Biochemist: How does a nanobody grip a mostly helical surface where greasy side chains lie among polar groups and charges? It has to cover the former without stranding the latter away from water. Our target is a DUF3227 domain-containing protein from the TACK group.

The target sequence is: MLGVNVGDLLRKASEALGPSIHDVLKFHLRKNLGEDPFLVVEKNPRRFLDALMLTAGSENAVVYLKLLCIQLNKMGININETEFINAFKERKPDKLKKALGLT

The starting nanobody is: DVQLVESGGGLVQAGGSLRLSCAASGFTGSTFFMYWGRQAPGKGREWVSDIFVSSGNKYYASSVKGRFTISRDNAKNTLYLQMNNLKPEDTALYYCVKVYVDRDGTLRDVWGQGTQVTVSS

Predicted structure:
Amino acid sequence: MLGVNVGDLLRKASEALGPSIHDVLKFHLRKNLGEDPFLVVEKNPRRFLDALMLTAGSENAVVYLKLLCIQLNKMGININETEFINAFKERKPDKLKKALGLT
Amino acid sequence: DVQLVESGGGLVQAGGSLRLSCAASGFTGSTFFMYWGRQAPGKGREWVSDIFVSSGNKYYASSVKGRFTISRDNAKNTLYLQMNNLKPEDTALYYCVKVYVDRDGTLRDVWGQGTQVTVSS
């Protein structure tokens, strides 16, 4: 069964990057978004990406997404990096769910 | 192979100012962000301020906002913390952290040993 969702997968991948990057970035994204960023991402990936770019800048936003992709692959989710990153351009989670193998 | 060395700490009276430096050496690749933390005696670590290198955005804990200013000199690979209007509760070991992506794509963080700030009343 698919009890696992986009937000949970991305949270786990981000936690695997280490507490310095995960905790600091999560704190600032939460402040920007007004709620847990990993709840936002499962509803509106573009809103997550926009907050990430405002916080860290466009280059670091892409770097962070690439790092998440690496962690997800280490977790056994076979992810195409380009498809994954492009899915964050959408305001609906359909493409991101597909990239993560949840649909 | 990457080192961070903090300096600029010391003993200062309440109301005074100090400027901390955090000099980075070694190859660091693409820097994601750097931050200052502090740890008072017998207490946990507290995030103080950070700077995201790509965006230039700077953030501050509410307890230091308006009194502390974080900055970075890219050419010197040095992070600064200007601390004004210091209070006894600012007494702590101040340390810097750099989070970066190495040449091989590995995410790394590196921590300095810290510099002591003591604010007397």

Structural biologist: The structures are computed, and every effect on binding is a judgment drawn from the predicted interface, with nothing measured. Numbering runs sequentially along each chain, without an antibody scheme.

Biochemist: What does F32V do in the nanobody's CDR1?

Structural biologist: It is predicted to bind far more weakly. F32 lies against target I21, N60, V63 and Y64, with a backbone hydrogen bond to N60. Valine yields no reliable complex, perhaps because it reaches too little of that surface.

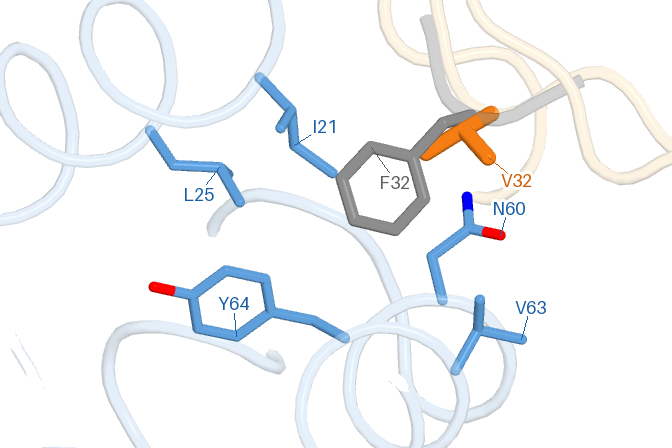
F32V is shown with the old side chain gray, the new one orange, and target I21, N60, V63 and Y64 blue. Dashes in these pictures mark polar contacts in a single prediction; the description keeps to bonds found in a majority of the models.

Biochemist: And F33L, next door?

Structural biologist: Predicted affinity is about unchanged. Leucine keeps the ring's contact with target V24 but loses I21, while binder V99 picks up target S20. The ring seems dispensable, but the starting design stays.

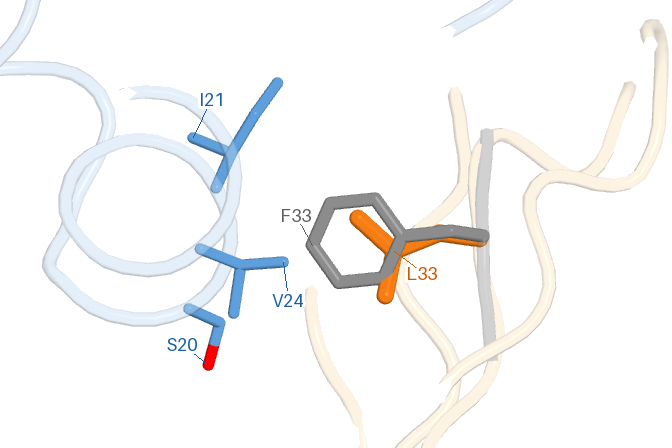
F33L is shown with target S20, I21 and V24.

Biochemist: What about adding a hydroxyl in CDR2, with F52Y?

Structural biologist: Predicted affinity is far lower. F52 nestles among target V24, L25, H28, T55 and A56. The hydroxyl may lack room or a partner there, but the variant has no dependable modelled arrangement to check.

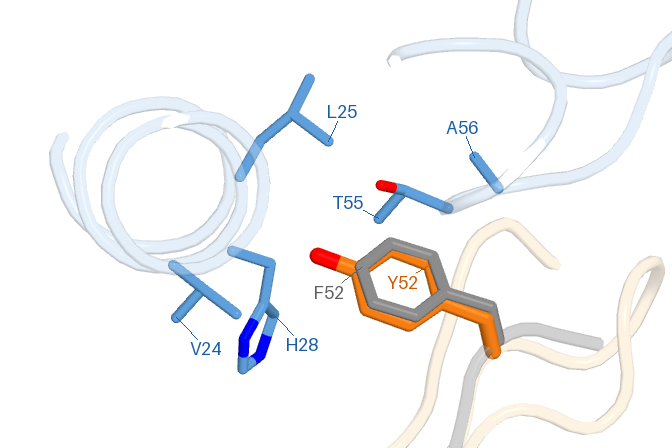
F52Y is shown with target V24, L25, H28, T55 and A56.

Biochemist: Suppose S55D in CDR2 comes with V101P in CDR3?

Structural biologist: The pair is predicted to bind far more weakly. S55 donates a hydrogen bond to the target's T55 backbone, which charged aspartate cannot do, and V101 grazes target V63 and L67. Proline might also distort CDR3. The variant's placement is uncertain, and either mutation could be responsible.

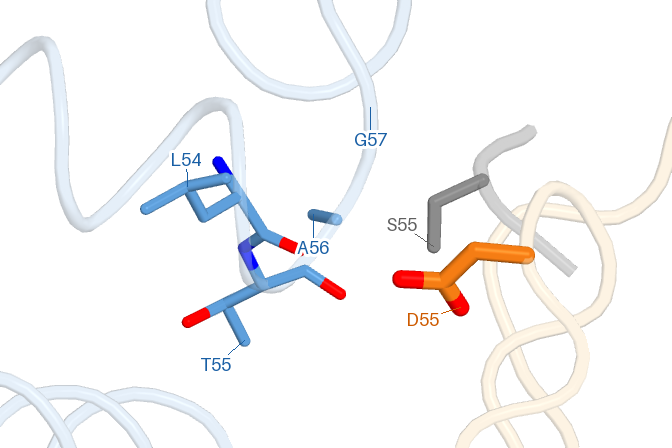
S55D is shown with target L54, T55, A56 and G57.

Biochemist: How does F32L fare in CDR1?

Structural biologist: It is predicted to bind more tightly and becomes the best design so far. Leucine gives up target I21 and Y64 but retains N60, V63 and the backbone hydrogen bond. Losing contacts doesn't explain a gain, though leucine may fit more comfortably than the ring.

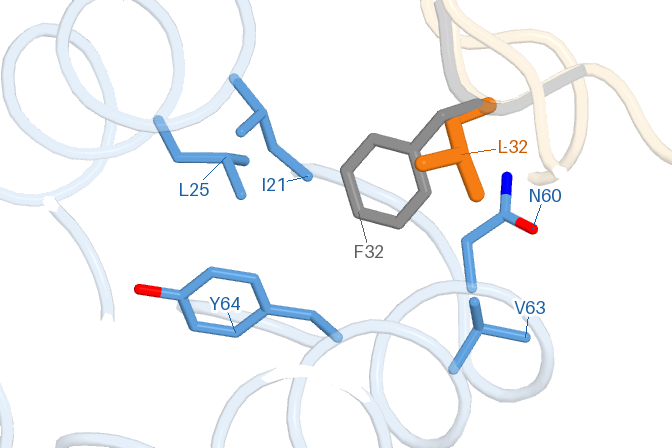
F32L is shown with target I21, N60, V63 and Y64.

Biochemist: With L32 in place, what does Y59R do in CDR2?

Structural biologist: Predicted affinity is lower. Tyrosine rests on target H28 and T55. Arginine hydrogen-bonds to H28 and reaches F27 and K31, while the binder's framework W47 loses H28. Bringing a positive charge near target K31 may offset the new bond.

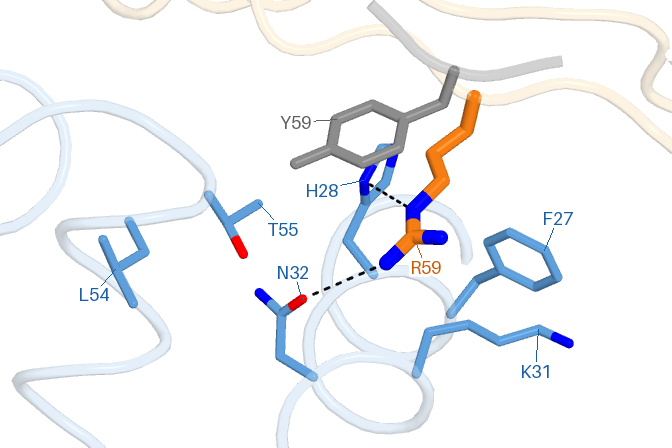
Y59R is shown with target F27, H28, K31 and T55.

Biochemist: And L107H in CDR3?

Structural biologist: It is predicted to bind about as well, so leucine stays. Histidine covers the same target residues, L17, I21 and L67, and adds a hydrogen bond to the L17 backbone; binder V99 also meets I21. The bond may just repay the cost of burying a polar ring.

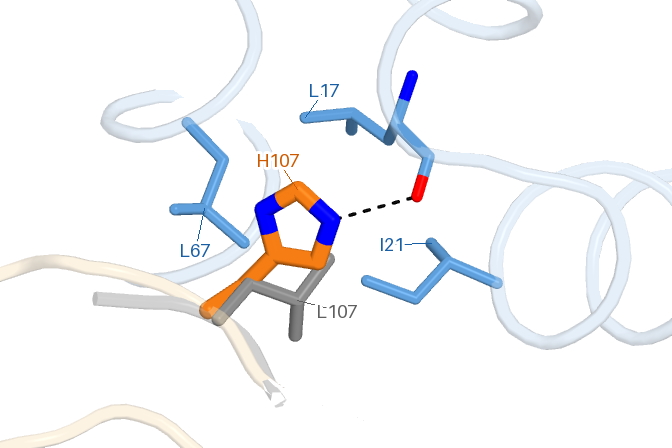
L107H is shown with target L17, I21 and L67.

Biochemist: What if L32G removes that CDR1 side chain?

Structural biologist: Predicted binding is far weaker, and no convincing complex emerges. Glycine cannot replace leucine's packing against target N60 and V63, and may loosen the loop.

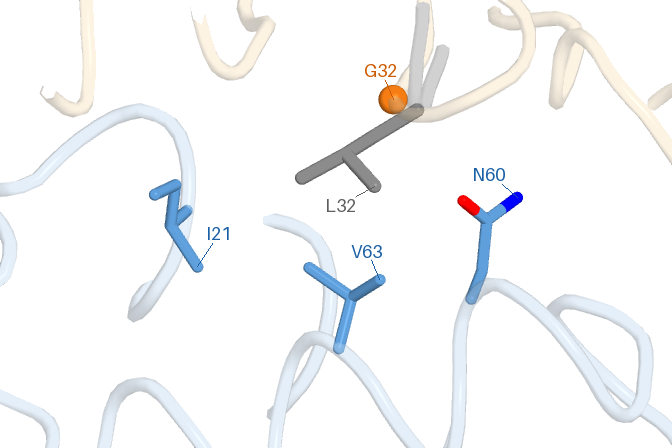
L32G is shown with target I21, N60 and V63.

Biochemist: How about L32F together with S55P?

Structural biologist: This variant is predicted to bind more weakly. The restored ring spreads onto target I21, L25 and Y64, while proline loses serine's bond to the target T55 backbone and only skims A56 and G57. Phenylalanine already trails leucine, so proline's share is unclear.

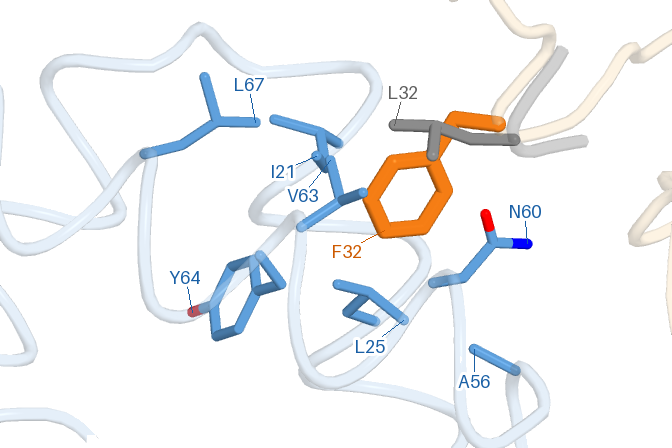
L32F is shown with target I21, L25, N60, V63 and Y64.

Biochemist: What happens with F52L in CDR2?

Structural biologist: Predicted affinity is far lower, and the nanobody cannot be placed reliably. This design may depend on the ring's span from target V24 and L25 across to T55 and A56.

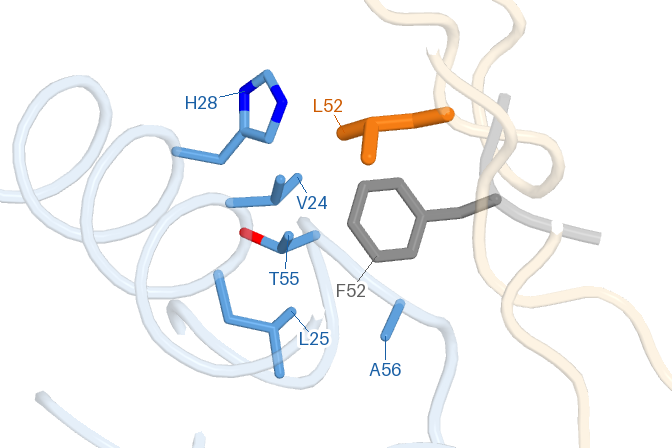
F52L is shown with target V24, L25, H28, T55 and A56.

Biochemist: And S55L alone, in the same loop?

Structural biologist: It is predicted to bind more weakly. Leucine touches target G57 but forfeits serine's contact with A56 and its bond to the T55 backbone. That suggests a small hydroxyl suits this spot better than hydrophobic bulk.

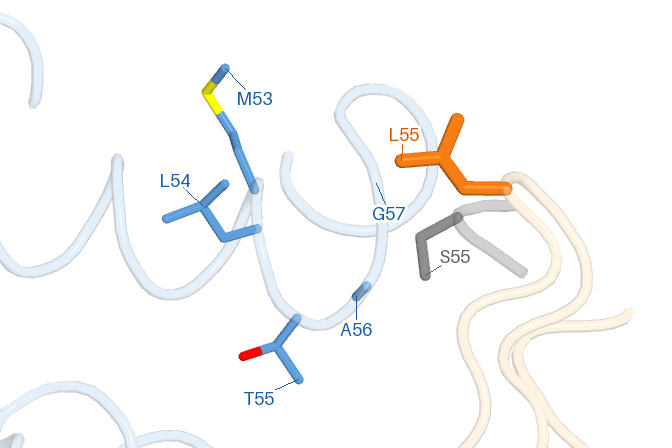
S55L is shown with target T55, A56 and G57.

Biochemist: What does L32Y do in CDR1?

Structural biologist: It lowers predicted affinity. Tyrosine keeps leucine's contacts, adding target I21 and a hydrogen bond to the N60 backbone. The contacts don't explain the decline, but both aromatic residues now trail leucine here.

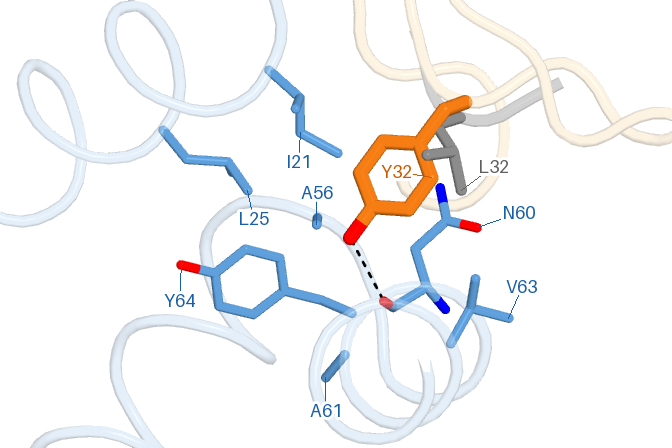
L32Y is shown with target I21, N60 and V63.

Biochemist: How about the isomer swap L107I in CDR3?

Structural biologist: Predicted binding is weaker. Both side chains meet target L17, I21 and L67, so the cause is not evident. Branching nearer the backbone might fit less well.

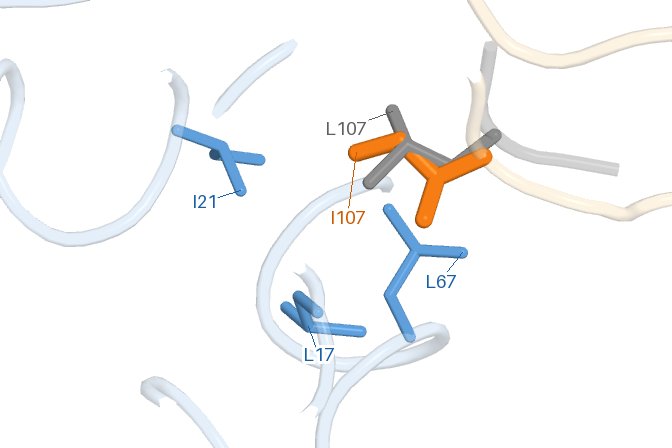
L107I is shown with target L17, I21 and L67.

Biochemist: What comes of S54E in CDR2?

Structural biologist: It is predicted to bind far more tightly, and joins L32 in the best design so far. Serine simply touches target N60, whereas glutamate lies along G57 and E59 and hydrogen-bonds to the backbone of S58, E59 and N60. Backbone NH groups at the start of a helix welcome a carboxylate. That probably outweighs repulsion from target E59 and the loss of binder L32's backbone bond.

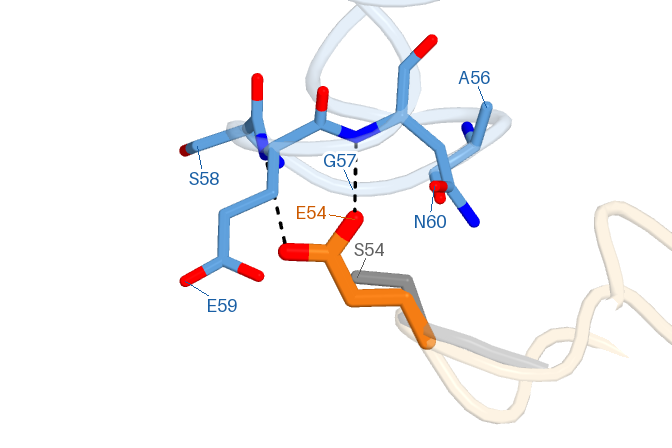
S54E is shown with target G57, S58, E59 and N60.

Biochemist: From there, what about S55I in CDR2 with V99H in CDR3?

Structural biologist: Predicted affinity is far lower. Isoleucine meets target A56 and G57 but lacks serine's bond to T55. Histidine presses on target S20 and I21, which valine only brushes, and hydrogen-bonds to S20 as binder D109 loses that bond. Binder F52 also loses target V24, although L32 regains its backbone bond. Neither mutation can be blamed alone.

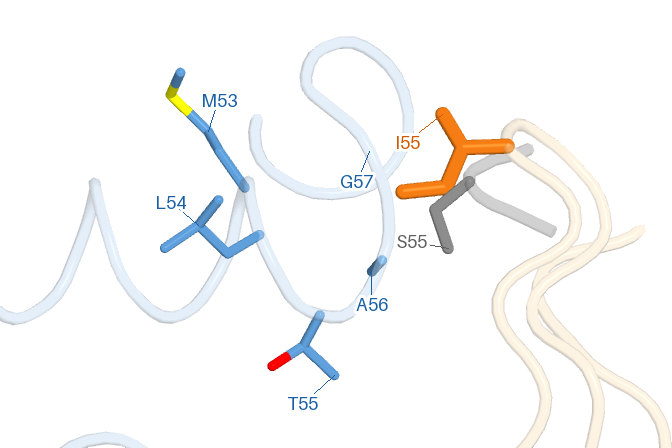
S55I is shown with target T55, A56 and G57.

Biochemist: And E54D in CDR2 with R103E in CDR3?

Structural biologist: Predicted affinity holds about level, so neither is kept. Aspartate bonds to the same target backbone at S58, E59 and N60, and binder S55 adds a backbone bond to target A56. Binder position 103 makes no lasting contact either way. The shorter carboxylate seems sufficient, though it isn't tested alone.

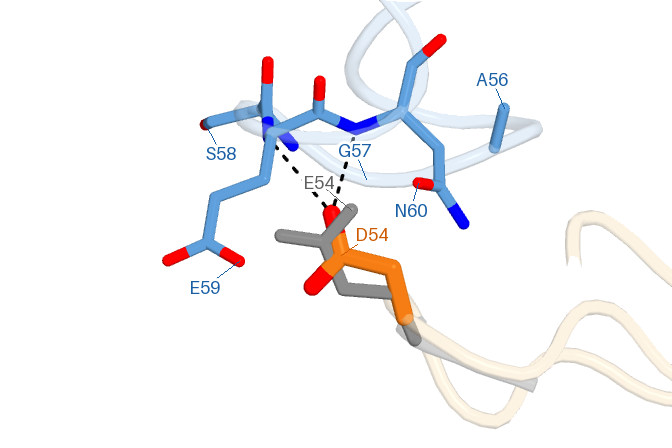
E54D is shown with target G57, S58, E59 and N60.

Biochemist: What about S30R in CDR1 with G105M in CDR3?

Structural biologist: The pair is predicted to bind more tightly, and both carry forward. The old residues hardly reach the target. Arginine now forms a salt bridge with target E59 and a hydrogen bond to N60, while methionine lies against K66 and L67. Binder V101 also settles onto target V63 and L67. Charge pairing and hydrophobic burial could each contribute.

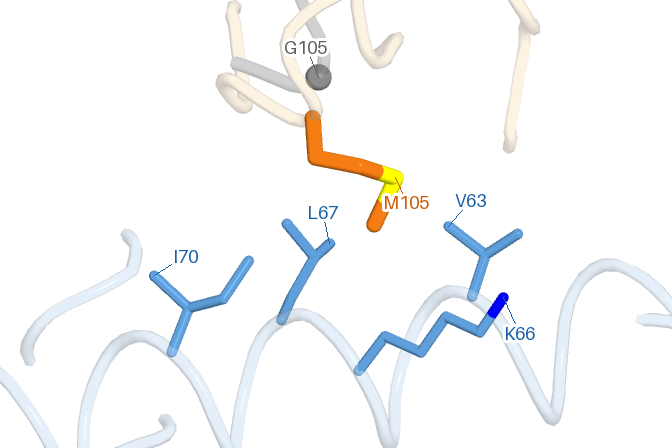
G105M is shown with target V63, K66, L67 and I70.

Biochemist: What does F52L do in this background?

Structural biologist: Predicted affinity is about the same, and F52 stays. Leucine holds target H28 and T55 but releases V24, L25 and A56. Binder D50 picks up V24 and R30 leans on target E59, while binder W47 loses target F27, and Y35 and D109 lose their bonds to target S20. Perhaps the mutations adopted since the earlier F52L variant anchor the nanobody enough to tolerate it.

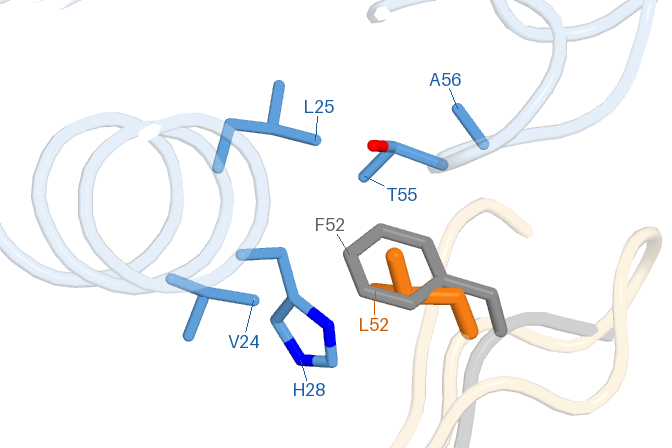
F52L is shown with target V24, L25, H28, T55 and A56.

Biochemist: Which design comes out best overall?

Structural biologist: The one carrying S30R, F32L, S54E and G105M, which is predicted to bind far more tightly than the start, with a confidently modelled interface.

Its sequence is: DVQLVESGGGLVQAGGSLRLSCAASGFTGRTLFMYWGRQAPGKGREWVSDIFVESGNKYYASSVKGRFTISRDNAKNTLYLQMNNLKPEDTALYYCVKVYVDRDMTLRDVWGQGTQVTVSS

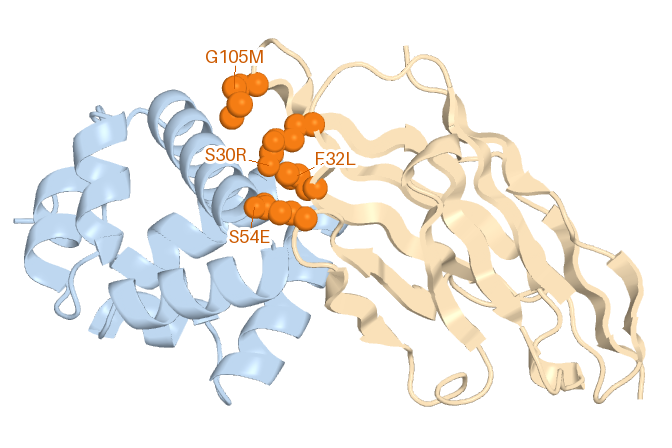
The final complex is shown with the target pale blue, the binder pale orange, and side chains that differ from the start as orange spheres.

Biochemist: So what does this target want from a binder?

Structural biologist: The predictions favor polar groups that meet its exposed backbone: a carboxylate at binder position 54 for target S58 through N60, and serine at 55 for target T55. They favor leucine at binder 32, and leucine or histidine at 107 over target L17, I21 and L67. Binder R30 and M105 are favored as a pair, adding a salt bridge and hydrophobic cover. Around target H28, the modelled interface rests on binder W47, D50, F52 and Y59.

On the binder, the predictions argue against glycine, valine or aromatic rings at 32, tyrosine at 52, hydrophobic bulk at 55, arginine at 59 and isoleucine at 107. Phenylalanine is the safer choice at 52, since tolerance for leucine depends on the rest of the interface.